User: What surface does this minibinder cover on its target, the 16S rRNA methyltransferase RsmD from Actinomycetota?

Target: MRIVGGELSGRRIEVPPNEDVRPTSDRAREAMFNMLFSLGFPQGCQVVDLYAGSGALGIEALSRGADAVSFVDNNPFACRTISENLDSLGVEGRVIQGDSLQQLQSLEVDLVLADPPYGFDGWDQLLKGVGEALVVAESERPLELFEGWDVVRSRKYGRAVVTILRPSEANMC

Starting binder: LKELFRQAREFRKKMEVIRRKMLIVRKEINKLKRDPNKKAVAGELEFYKSELRKLAREAYKEYAILDALEEKIEEEERRNQ

Model: It covers a helix and loop running from target F37 to C45, plus neighboring strands and a charged rim. Binder helix 1 follows the loop, while helix 2 lies over target L39, L134, V152, R153 and R166. Every structure and outcome here reflects a model's prediction of the interface, and none is a laboratory measurement.

User: With the starting binder as the parent, the best design so far, what does R to K at position 26 do?

Model: It underperforms badly in silico. On helix 1, binder K26 keeps arginine's hydrogen bonds to the backbone of target G40 and Q43 but no longer touches F41. Binder N30 also loses contact with target D67. Since the charge is unchanged, arginine's longer reach and flat tip probably matter.

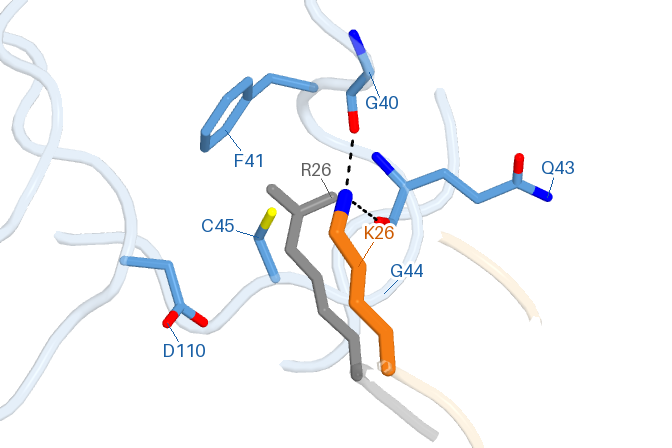
R to K at position 26, with the old side chain gray, the new one orange, and target residues including G40, F41 and Q43 blue. Throughout, dashed lines are the polar contacts of just the one model drawn; the text goes by what most predictions agree on, which may be fewer bonds.

User: What about R to I at position 19 with Y to R at position 60?

Model: This variant is far less likely to bind, by the model. In the parent, binder R19 hydrogen-bonds to the backbone of target F37, and binder Y60 rests against target L39, L134 and R166. The variant cannot be placed reliably. Arginine may suit that greasy, positively charged patch poorly, but neither replacement is isolated.

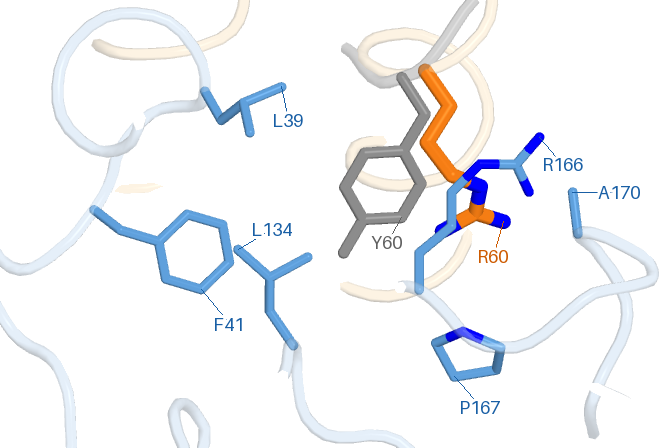
Y to R at position 60, overlaid on the parent's pose near target L39, L134 and R166.

User: And F to V at position 11?

Model: It is far inferior by the score. Binder F11, on helix 1, has no consistent contact with the target, and the variant has no dependable bound arrangement. The contacts do not explain this result.

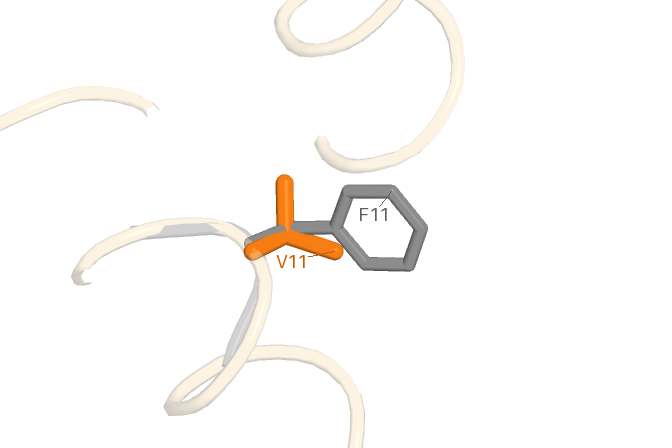
F to V at position 11, overlaid on the parent's pose, with no target residue close enough to draw.

User: How does Y to R at position 60 fare with D to L at position 67?

Model: The pair is computed to be highly unfavorable. Helix 2 gives up both the ring lying on target L39 and L134 and the acid paired with target R153. New contacts are uncertain because the model finds no convincing placement. Arginine at binder position 60 is again a suspect, though again it has company.

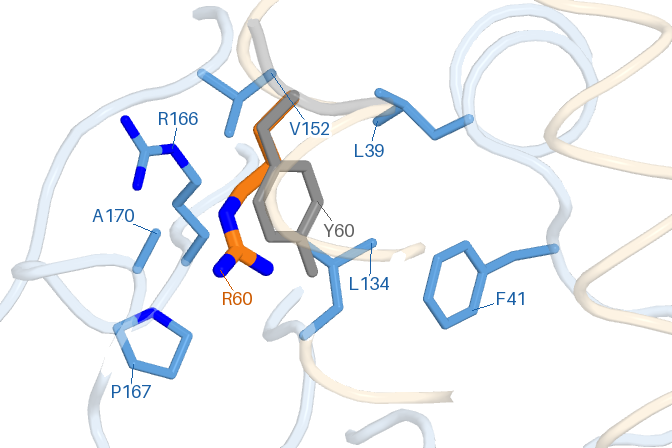
Y to R at position 60, superimposed on the parent's pose beside target L39, L134, V152 and R166.

User: Suppose a variant has R to M at position 19, R to K at position 26 and Y to F at position 63?

Model: It is expected to be a much weaker binder. Binder M19 touches target L39 and G40 but lacks the hydrogen bond to F37. Binder K26 again misses target F41, and binder F63 keeps tyrosine's packing without its hydrogen bond to target R153. The lysine is costly alone, so it could account for the drop.

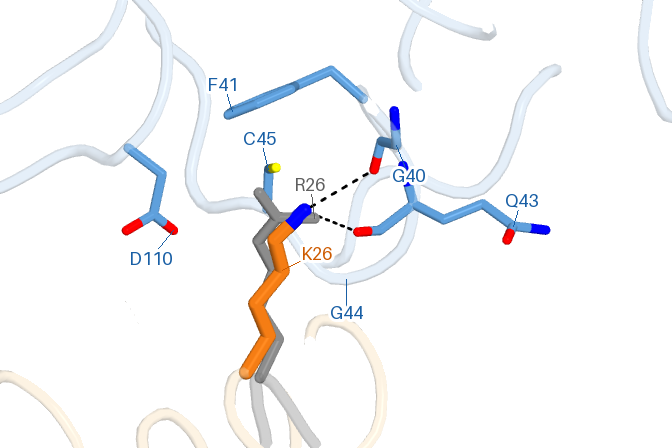
R to K at position 26, beside target G40, F41, Q43, G44 and C45.

User: What of R to T at position 19, N to Y at position 30 and R to M at position 57?

Model: The variant is about level with the parent by the score. Binder T19 retains contact only with target G40, and binder Y30 trades hydrogen bonds to target G44 and Q46 for packing against Q46. Binder M57 newly reaches target R166, E169 and M172. Gains may offset losses, and the parent stays.

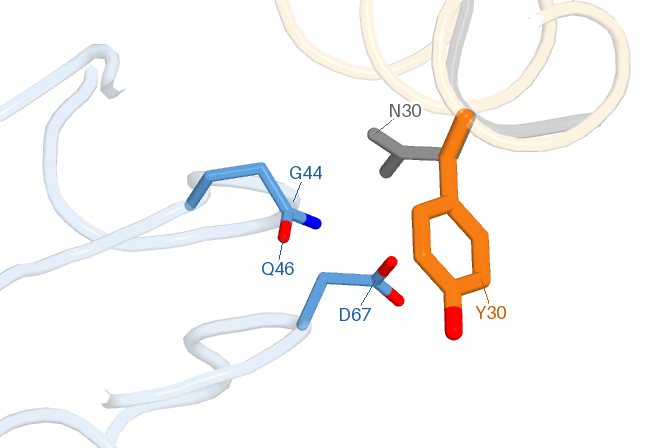
N to Y at position 30, with target G44, Q46 and D67.

User: Does K to Y at position 49 matter?

Model: It is computed to be roughly neutral and is not kept. Binder K49, on helix 2, forms a salt bridge with target E108, whereas tyrosine finds no lasting partner. That bridge apparently contributes little, perhaps because water competes for the charges.

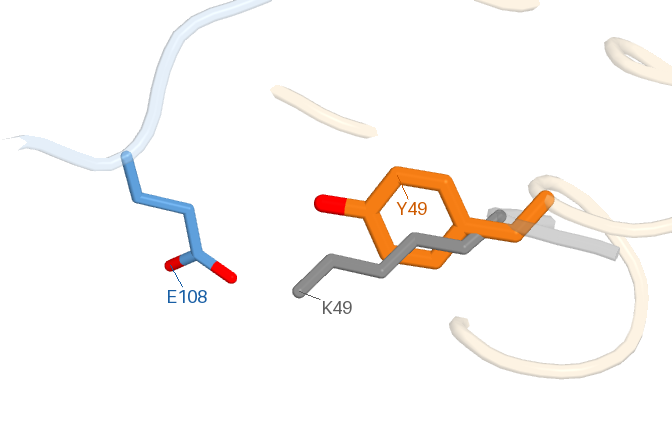
K to Y at position 49, with target E108.

User: How about R to E at position 19, N to F at position 30 and K to R at position 49?

Model: Together they underperform severely in silico. They remove the side chains that hydrogen-bond to target F37, G44 and Q46, while preserving the charge facing E108. No trustworthy pose emerges. An acid near backbone carbonyl oxygens could be unwelcome, but the causes cannot be separated.

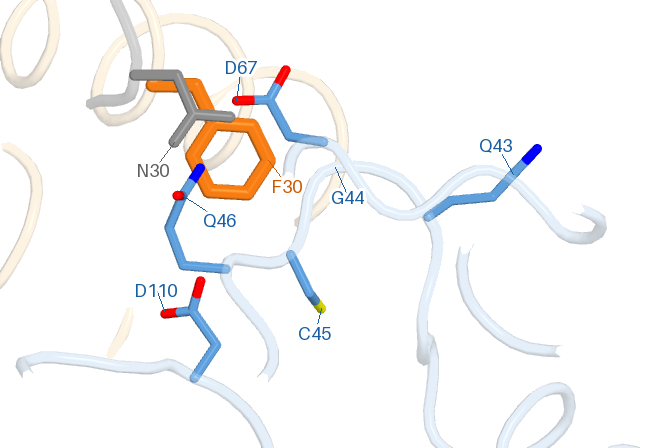
N to F at position 30, overlaid on the parent's pose near target G44, Q46 and D67.

User: And S to N at position 50?

Model: The variant is about as likely to bind as the parent, by the model. Neither small polar side chain engages the target steadily from this spot on helix 2, which fits the outcome. Serine stays.

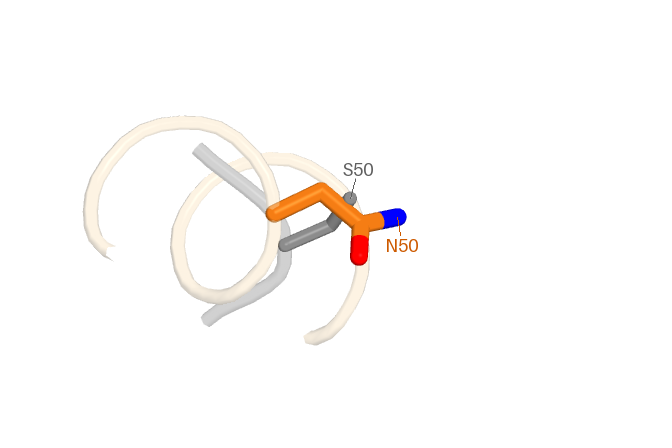
S to N at position 50, with no target residue near enough to draw.

User: What happens with L to K at position 52?

Model: It outperforms the parent in silico. On helix 2, leucine only grazes target D110, whereas lysine forms a salt bridge with it. Binder K33 also pairs with target E108, although binder Y63 stops packing against target R153. Better charge matching along this acidic edge is the likely reason, and this variant becomes the parent.

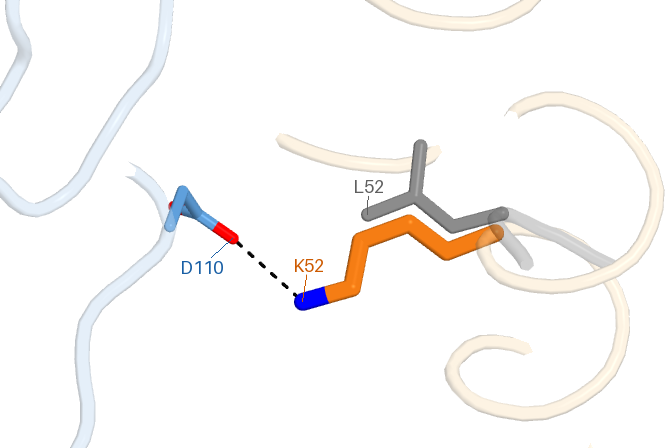
L to K at position 52, with target D110.

User: From there, what about R to H at position 34, R to M at position 53 and A to G at position 56?

Model: The combination is inferior by the score. Binder H34 loses the salt bridge to target D67, and binder M53 touches target E132 without pairing charges. Binder G56 brushes target R166 where alanine brushes M172, and binder Y60 leaves target L39. Lost bridges and glycine's tendency to loosen helices may both contribute.

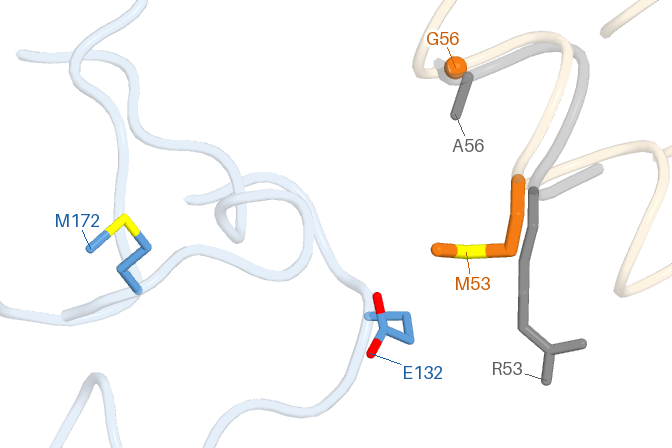
R to M at position 53 and A to G at position 56, with target E132 and M172.

User: And L to I at position 23 with R to K at position 34?

Model: This is expected to be a weaker binder. Binder I23 still lies against target Q43, but binder K34 does not maintain the salt bridge to target D67. Arginine's reach may be needed there, although isoleucine's poorer fit to helices could also count.

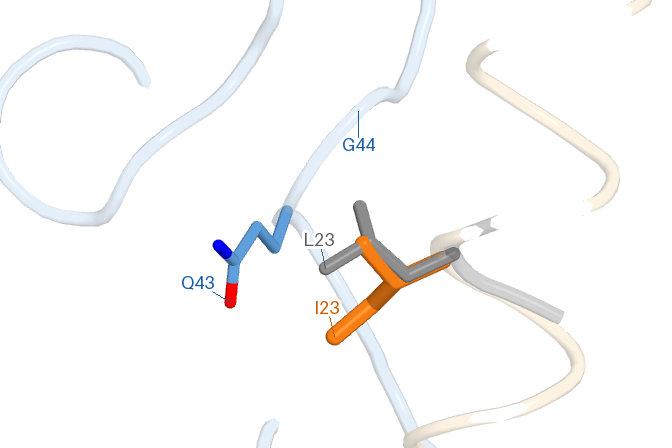
L to I at position 23, with target Q43 and G44.

User: What comes of Y to E at position 60 with D to W at position 67?

Model: The variant is much less likely to bind, by the model. Binder E60 pairs with target R166 and touches V152, but abandons L39 and L134. Binder W67 lies against target R153 and R155, replacing the salt bridge to R153. A new charge pair plausibly cannot make up for the hydrophobic cover of binder Y60, though tryptophan may share the blame.

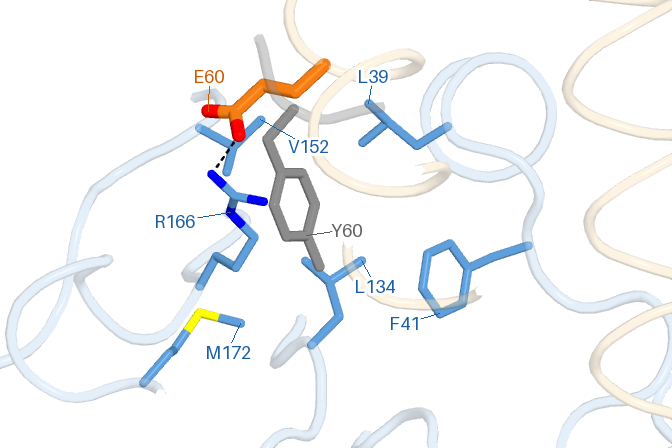
Y to E at position 60, among target L39, L134, V152 and R166.

User: How does A to L at position 56 do with D to M at position 67?

Model: The pair is computed to be favorable. Binder A56 scarcely reaches target M172, while the larger leucine settles against both F41 and M172. Binder M67 lies along target R153 in place of the salt bridge, and binder Y63 loses its hydrogen bond to that arginine. Added nonpolar packing on helix 2 seems to outweigh the polar losses, with neither replacement separately credited. Both join K52 in the new parent.

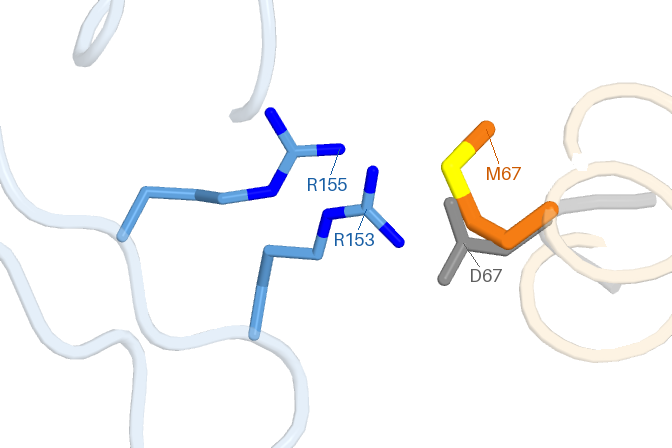
D to M at position 67, with target R153 and R155.

User: What about M to L at position 15, R to Y at position 19 and R to E at position 53?

Model: They underperform by a wide margin in silico. Binder L15, like methionine, only skims target S38. Binder Y19 leaves target F37 and hydrogen-bonds to the backbone of S38 and L39. Binder R53 pairs with target E132 and bonds to the backbone of C173, whereas binder E53 puts acid beside acid. Binder R57 and Y60 also lose target M172. Repulsion is a reasonable suspect, though not isolated.

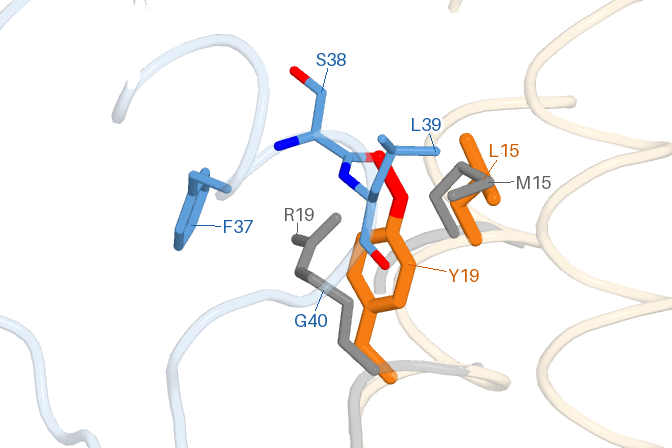
R to Y at position 19 and M to L at position 15, with target F37, S38, L39 and G40.

User: And F to V at position 11, K to L at position 52 and A to I at position 59?

Model: This variant is superior by the score and becomes the parent. Binder I59 presses against target L39, which alanine hardly reaches. Binder V11 remains off the interface, and binder L52 gives up the bridge to target D110. Binder M15 and R19 gain contacts with target S38, and binder M22 with target G40, while some packing against target E132 and M172 disappears. Isoleucine may help by filling space, but its effect is not isolated. Valine's earlier penalty apparently depends on context.

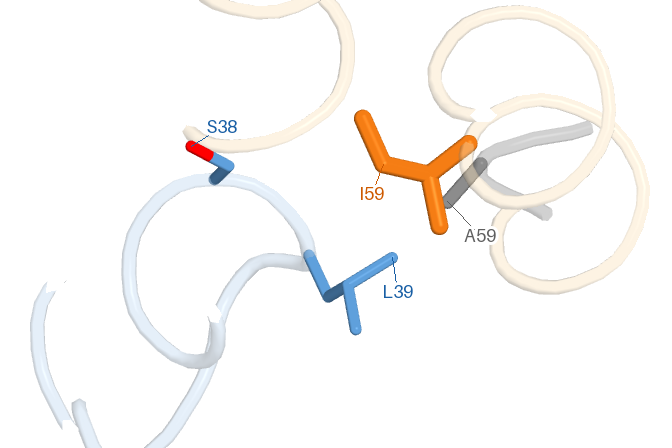
A to I at position 59, with target S38 and L39.

User: Which design is best overall?

Model: That variant, which is expected to be a far stronger binder than the start. It carries V11, L56, I59 and M67, with position 52 back to leucine, and its interface is predicted with confidence.

Its sequence: LKELFRQAREVRKKMEVIRRKMLIVRKEINKLKRDPNKKAVAGELEFYKSELRKLLREIYKEYAILMALEEKIEEEERRNQ

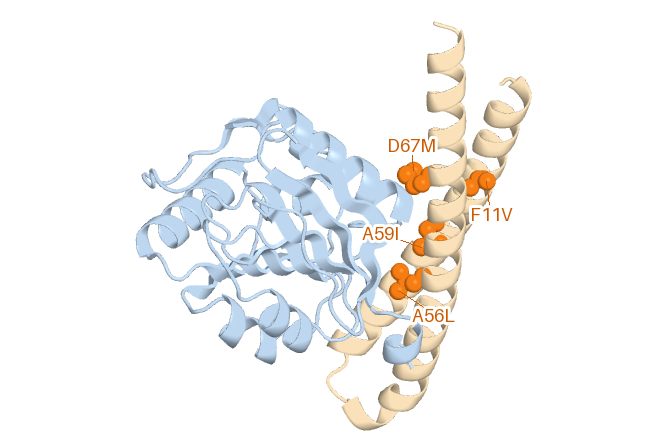
The whole complex, with the target pale blue, the binder pale orange, and side chains that differ from the start as orange spheres.

User: What does this target want from a binder?

Model: On helix 1, the predictions favor side chains that hydrogen-bond to the target's backbone, most clearly arginine at position 26, which also covers target F41. Binder R19 and N30 add such bonds, though one combination replaces both without evident cost.

On helix 2, they favor substantial hydrophobic side chains: binder L56 against target F41, binder I59, Y60 and Y63 around target L39, and binder M67 along target R153. At the acidic rim, they favor binder R34 and R53 facing target D67 and E132. Lysine at binder position 52 helps alone but is dispensable, and position 49 tolerates losing its charge.

The predictions argue against lysine at binder position 26 and, less directly because those replacements come in groups, against a charge at 60, an acid at 53 or a shorter side chain at 34.